Editing a minibinder against a Caldisphaera phosphatase-domain protein

The target was the tyrosine specific protein phosphatases domain-containing protein from Caldisphaera, possibly a single domain of it.

Target sequence: MAGLPKEIISNLYAGPGCIDLEKFNINADLIITLDPSCVVRGNNNRIVLPIEDFDVEPIINIGKAVEIIENNLKKGKKIYVHCHAGCGRTGTVIVSYLILYKDMQLNYALDLFYSKRGCGPDSMPQELFLESLYKLKRKVGSNNLVVKALLKSETLDDFLSNLR

Starting minibinder: DDDDDYDAHHDRRLEARIRFLRLLIRVLRRIARSSSDDELREEARELLREVIDLLRNDDGGDGDEEFRRLFRRFRRLIQDL

The predicted pose of the binder on its target:
Amino acid sequence: MAGLPKEIISNLYAGPGCIDLEKFNINADLIITLDPSCVVRGNNNRIVLPIEDFDVEPIINIGKAVEIIENNLKKGKKIYVHCHAGCGRTGTVIVSYLILYKDMQLNYALDLFYSKRGCGPDSMPQELFLESLYKLKRKVGSNNLVVKALLKSETLDDFLSNLR
Amino acid sequence: DDDDDYDAHHDRRLEARIRFLRLLIRVLRRIARSSSDDELREEARELLREVIDLLRNDDGGDGDEEFRRLFRRFRRLIQDL
Repeated sequence: MAGLPKEIISNLYAGPGCIDLEKFNINADLIITLDPSCVVRGNNNRIVLPIEDFDVEPIINIGKAVEIIENNLKKGKKIYVHCHAGCGRTGTVIVSYLILYKDMQLNYALDLFYSKRGCGPDSMPQELFLESLYKLKRKVGSNNLVVKALLKSETLDDFLSNLR
Repeated sequence: DDDDDYDAHHDRRLEARIRFLRLLIRVLRRIARSSSDDELREEARELLREVIDLLRNDDGGDGDEEFRRLFRRFRRLIQDL
């Protein structure tokens, strides 16, 4: 059941939208909203980075999200990342972060997210994107170059061109 | 209406599926036309034909297994880039 917020790694939480975080004793310093149709109450510090449902576009918002997560986790801040259900789009962002900044292998990052949430990335564009992200990181050996590619990409097609 | 969320969810899923099939076609055409690897070009052409056939015949219903199979083949092809 994927209904409750969960801590994925220290200070990094994932869960659904349309909830009140204070009722779950989560006092997030920052909320990253991937689905603005489903407001999360409990913190006024919010960054809205919409991602298309069942998809990964615009890719630049994944790039922005992982940078914001890293910058704030380094400061000891608590972060809540959500979309509507906290599964597909949220899982995509958090697994991307785990690959890039925690140097996790793709399947381990996916298993970790699933073990905490009971769900995860669940559409073919999300699966393809994460496989392509992991391949690109292995190819170029630098998370900074991969993040630069994310920040220059709007469509999945744009991002995939980096594998050529 | 209580059914509005279901209908909107289904429509978004269908739209995403069609959008993704068209993305596959674009990527496969590019590989088929410009890859320096002759085997990748031929694999891309073969897969392109099948994806186009799926898009033309997809009614949003019973195609999930075939779509999943084509997606697995596409993923293997991308691994060789």

Every structure and outcome here was predicted by computer, and none was measured.

Step 1. The starting design served as the first template, the running best against which an edit was compared. V27→K replaced a helix 1 valine that only grazed the target's D157 and L160. The edit was predicted to weaken binding and was dropped. The complex could no longer be modelled reliably. Lysine might have paired with D157, but its charge may have been poorly accommodated so close to the nonpolar L160.

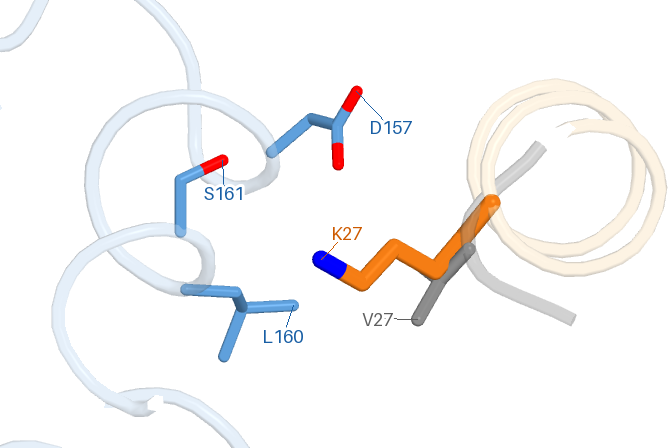
V27→K near the target's D157, L160 and S161, with the old side chain in gray, the new one in orange and target residues in blue. Here and below, any dashes link polar atoms that lie close in one sampled model; the text goes by what most predictions agree on, which may be fewer bonds.

Step 2. R49→A shortened a helix 2 arginine that had no consistent contact with the target. Predicted binding was essentially unchanged, and the template stood. Alanine did not engage the target either, so the position probably mattered little to recognition.

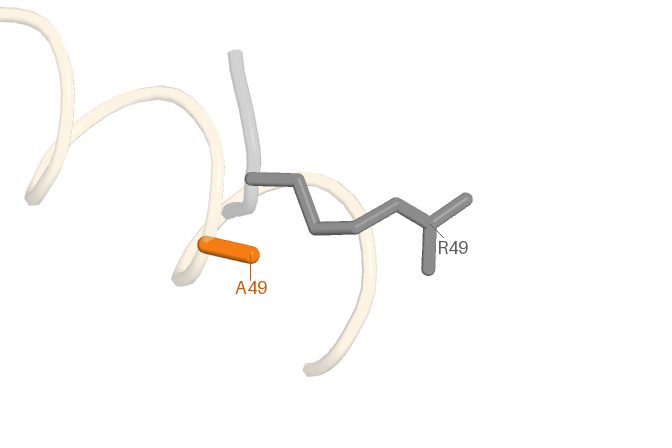
R49→A, with no target residue near enough to be drawn.

Step 3. F20→L changed a helix 1 phenylalanine that rested against the target's M124, P125 and L128. The variant underperformed in silico and was set aside. Its placement on the target was too uncertain to read contacts from. Leucine is also hydrophobic, so this nonpolar patch probably needed the ring's size or flat shape as well.

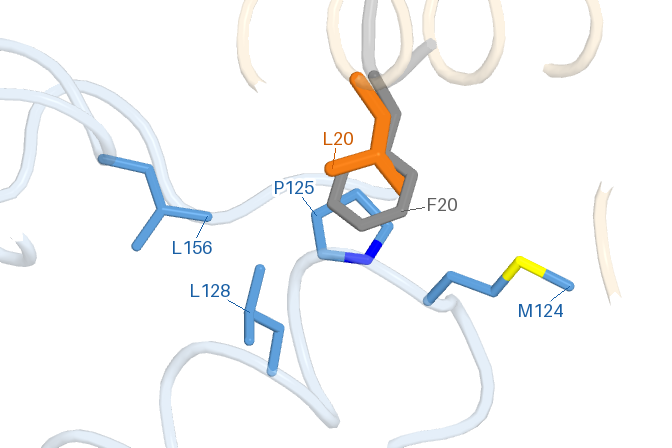
F20→L beside the target's M124, P125, L128 and L156.

Step 4. F71→Q replaced a helix 3 phenylalanine lying against the target's M124, E127 and L128. It was expected to hurt badly and was not kept. No dependable binding geometry emerged. A smaller, polar amide would likely be a poor cover for the methionine and leucine that the ring had shielded from water.

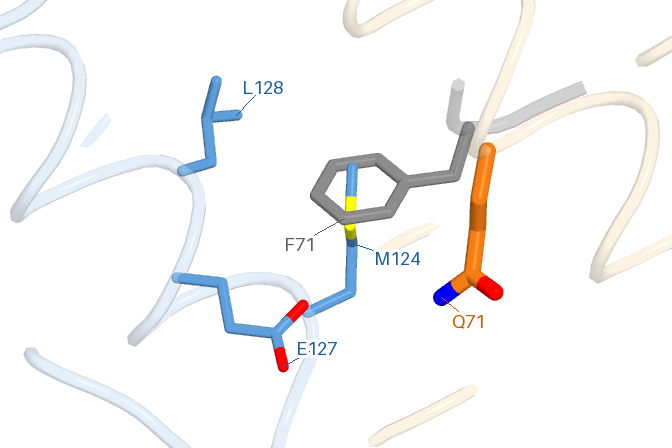
Position 71 in F71→Q, with the target's M124, E127 and L128.

Step 5. Q79→L altered a glutamine near the end of helix 3, whose contact was a backbone hydrogen bond with the target's K135. The edit was predicted to strengthen binding, and this design became the template. Leucine kept that bond and also settled against the target's E131 and K135, although the binder's I78 lost its own backbone bond to K135. Charged side chains have nonpolar stems, and burying these under leucine probably outweighed the loss.

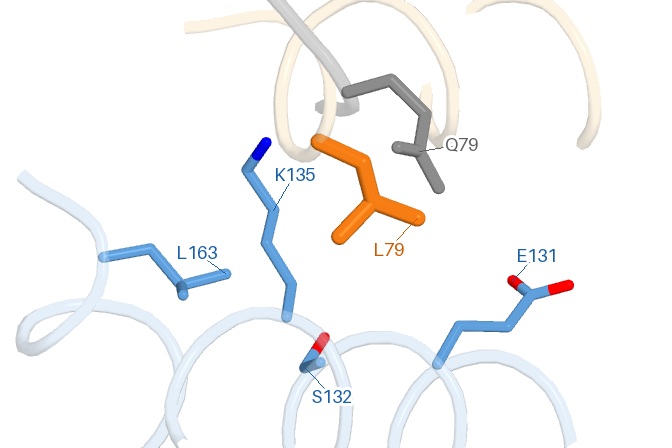
Q79→L among the target's E131, S132, K135 and L163.

Step 6. R13→S shortened a helix 1 arginine that leaned on the target's F54. It was predicted to impair binding, so arginine stayed. Serine still touched F54. Elsewhere, the binder's R19 gained a hydrogen bond to the backbone of the target's D53, while the binder's F71 lost contact with the target's E127. Serine may have covered the F54 ring less fully, and it also favors a helix less than arginine does.

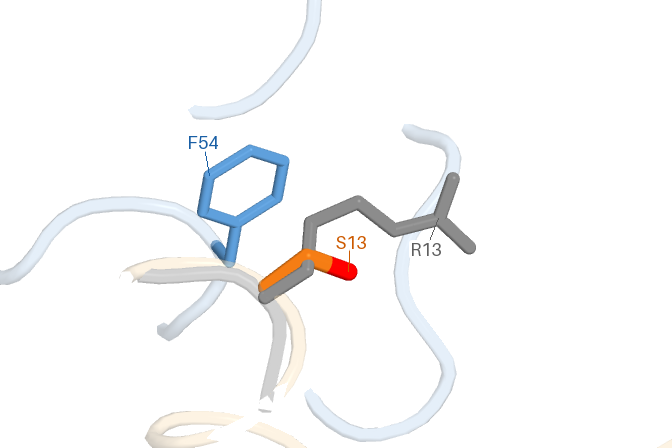
R13→S next to the target's F54.

Step 7. R26→Y exchanged a helix 1 arginine that formed a salt bridge with the target's D157. The design underperformed the template in silico and was discarded. Tyrosine lay against D157 but could not supply a positive charge, which suggested that the ion pair was worth more than simple contact.

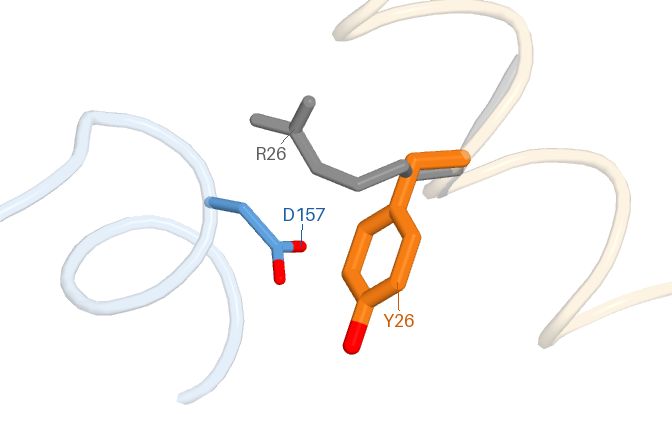
R26→Y facing the target's D157.

Step 8. R75→K changed a helix 3 arginine that, in this template, formed salt bridges with the target's E127 and E131 and also lay against E131. The variant outperformed the template in silico and replaced it, carrying L79 forward. Lysine preserved these interactions and additionally reached the target's L128, while the binder's L23 lost contact with the target's D157. The slimmer side chain probably fitted its hydrocarbon stem against L128 without giving up the pairing with the glutamates.

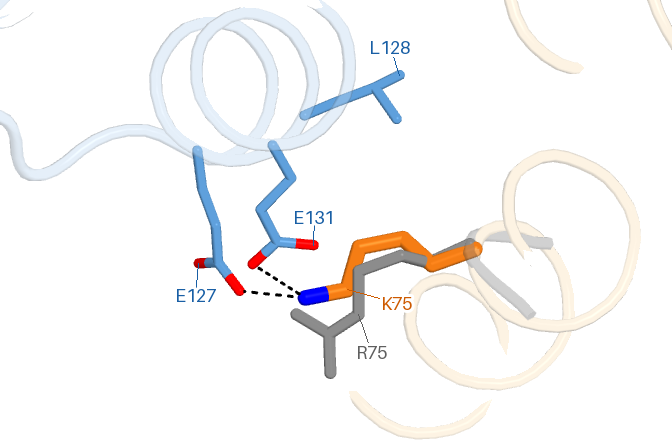
R75→K with the target's E127, L128 and E131.

Step 9. L79→F enlarged the leucine, which by then touched the target's S132 and K135 and retained the backbone hydrogen bond to K135. The edit was expected to make no real difference, so leucine remained. The ring spread across the target's L128, E131, S132, K135 and L163, but the backbone bond disappeared. Binder L23 also regained contact with target D157. Broader nonpolar coverage may simply have offset the missing bond.

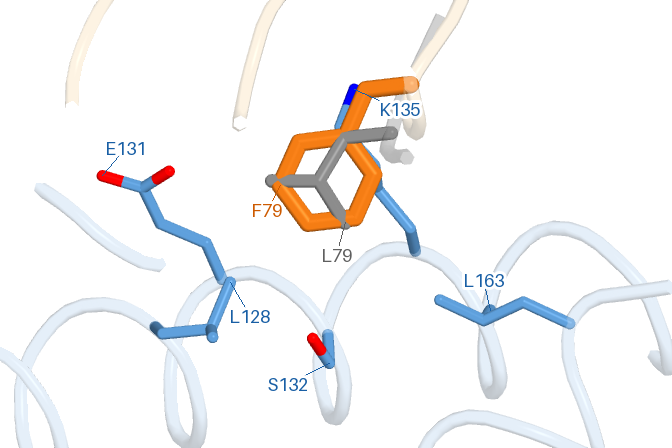
L79→F amid the target's L128, E131, S132, K135 and L163.

Step 10. H9→E replaced a histidine early in helix 1 that sat against the target's F54. The variant performed on a par with the template in silico and was not adopted. Glutamate only brushed F54, implying that the histidine's contact had contributed little.

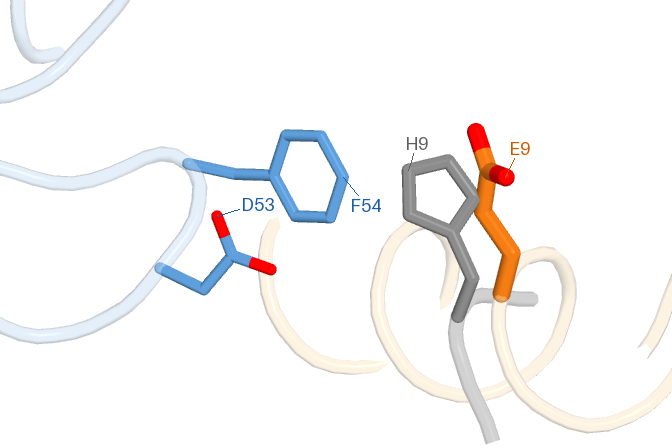
H9→E near the target's D53 and F54.

Step 11. K75→Y substituted the lysine that paired with the target's E127 and E131 and lay against L128 and E131. It was predicted to weaken binding greatly, and lysine was retained. Tyrosine touched E131 and hydrogen-bonded to it, but the salt bridges and the L128 contact were gone. Binder F71 also lost target E127, while binder L23 picked up target D157. With arginine and lysine both faring better, this acidic site appeared to need a positive charge.

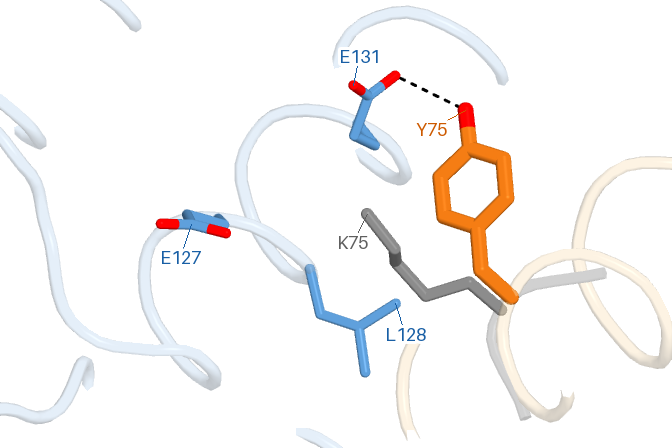
K75→Y opposite the target's E127, L128 and E131.

Step 12. L81→Q changed the binder's last residue, which lay beyond helix 3 and made no lasting contact with the target. The edit was neutral in silico and was left out. Glutamine made only glancing contact with the target's K135, probably too peripheral to matter.

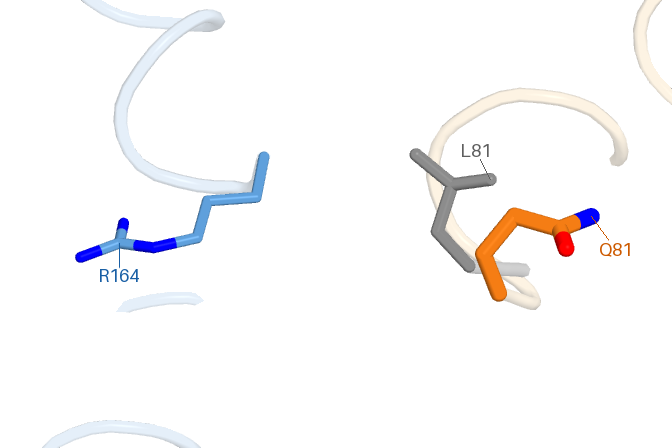
L81→Q, shown with the target's R164.

Step 13. R30→K swapped a helix 1 arginine that formed a salt bridge with the target's D157 but also sat near the like-charged target R164. Predicted binding held level, and the template was kept. Lysine maintained the bridge and was no longer close to R164, yet the binder's R26 lost its own bridge to D157. Reduced repulsion and the lost ion pair may have cancelled out.

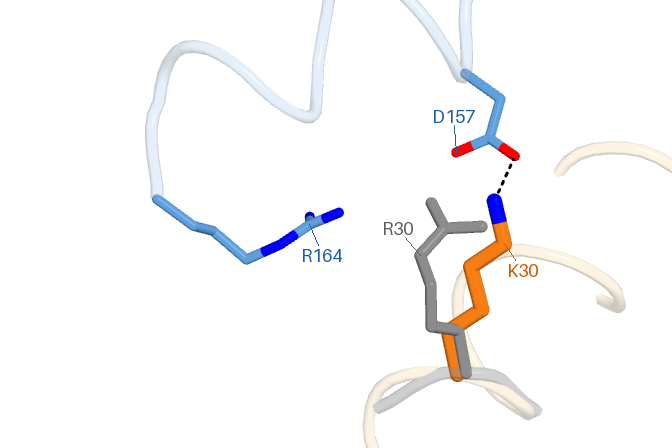
R30→K with the target's D157 and R164.

Step 14. F74→Y added a hydroxyl to a helix 3 ring that rested on the target's L128. The edit was predicted to impair binding severely and was rejected. Tyrosine still touched L128, and binder L23 regained target D157, so the contacts did not explain the drop. One possibility was that the hydroxyl landed in tight, nonpolar surroundings without a hydrogen-bonding partner.

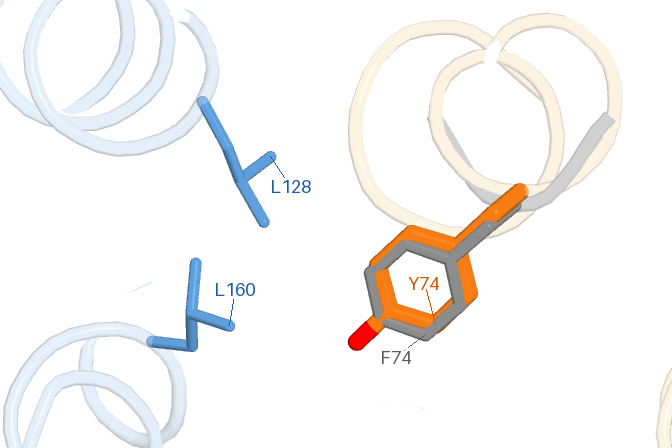
F74→Y beside the target's L128 and L160.

Step 15. F71→R put arginine in place of the helix 3 ring that contacted the target's M124, E127 and L128. This variant underperformed by a wide margin in silico, and phenylalanine stayed. The prediction gave no trustworthy arrangement of the complex. Although E127 offered a possible charge partner, the results for arginine and glutamine together suggested that nonpolar cover for M124 and L128 mattered more.

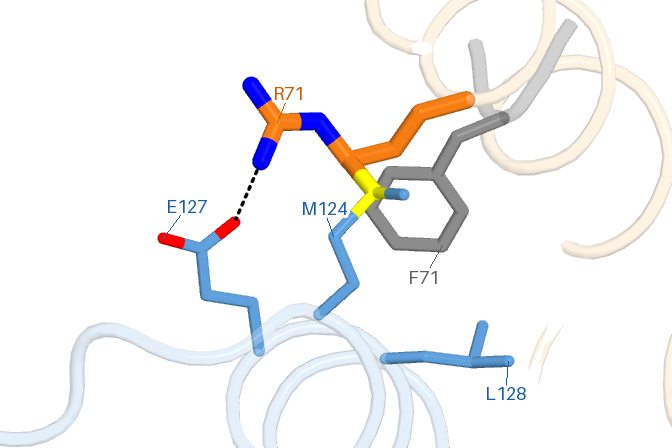
Position 71 in F71→R, with the target's M124, E127 and L128.

Step 16. V27→I added a carbon to the helix 1 valine at the fringe of the target's D157 and L160. It was expected neither to help nor to hurt, and valine was kept. Isoleucine made fuller contact with D157, as did the binder's L23. Set against the lysine in step 1, this suggested a position that preferred a branched nonpolar residue but gained nothing from a little more bulk.

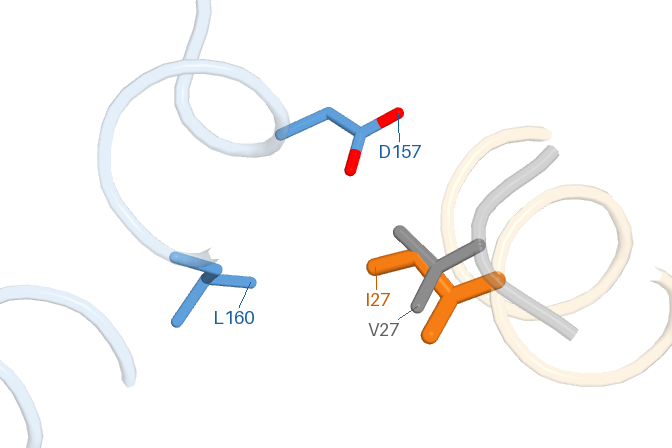
V27→I near the target's D157 and L160.

Step 17. A16→Y enlarged a helix 1 alanine that sat against the target's F54. The edit was predicted to weaken binding and was not carried forward. Tyrosine touched F54, but the binder's R12 no longer did. Binder R19 gained a salt bridge with target E52, binder L23 reached target D157, and binder D1 came near the like-charged target D53. The bulky ring probably disturbed the fit around F54 by more than the new contacts could repay.

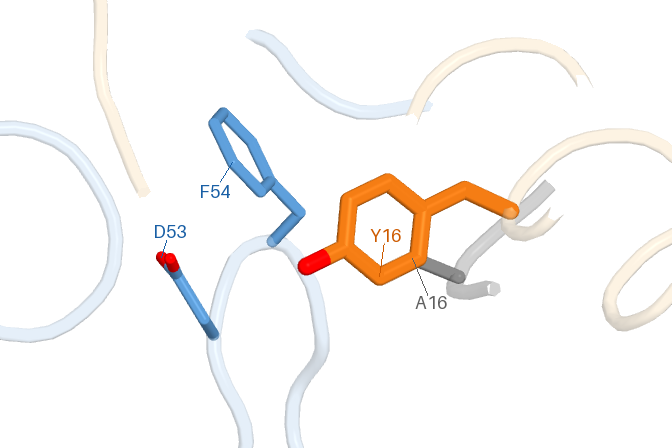
A16→Y alongside the target's D53 and F54.

The best design was the template from step 8, which carried Q79→L and R75→K. It was predicted to bind far better than the starting design, with a confidently modelled interface.

Final minibinder: DDDDDYDAHHDRRLEARIRFLRLLIRVLRRIARSSSDDELREEARELLREVIDLLRNDDGGDGDEEFRRLFRRFKRLILDL

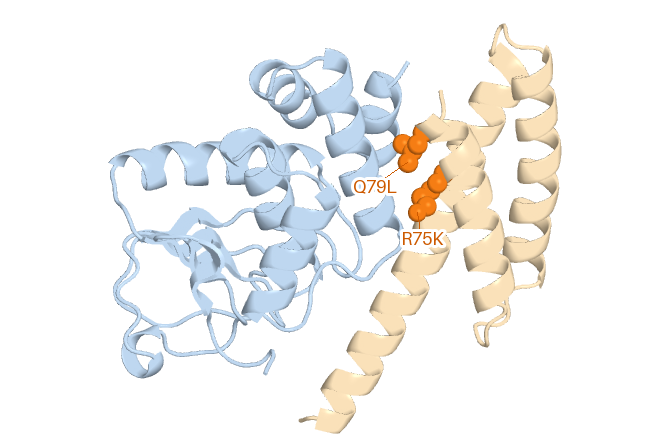
The final complex, with the target in pale blue, the binder in pale orange and the side chains changed from the start as orange spheres.

The predictions favored a nonpolar center, with binder F20, F71 and F74 covering the target's patch of M124, P125 and L128. Phenylalanine was preferred to every substitute tried at those positions. Binder F67, R68 and L23 extended the interface over the target's M124, E127 and L156, though they were never edited.

Around that center, the predictions favored positive side chains facing the target's acids: lysine over arginine at binder position 75 for E127 and E131, and arginine at 26 with either arginine or lysine at 30 for D157. At binder position 79, leucine or phenylalanine suited the surface by the target's K135. At the target's F54 loop, the preference was for a small residue at binder position 16 and a long one at 13, while the unedited binder R12 and R19 paired with the target's D53 and D55. Binder positions 9, 49 and 81 tolerated the edits tried.

The changes to avoid, on these predictions, were polar groups at binder positions 71 and 74, leucine at 20, lysine in place of a branched nonpolar residue at 27, serine at 13, a bulky ring at 16, and tyrosine in place of the positive charge at 26 or 75.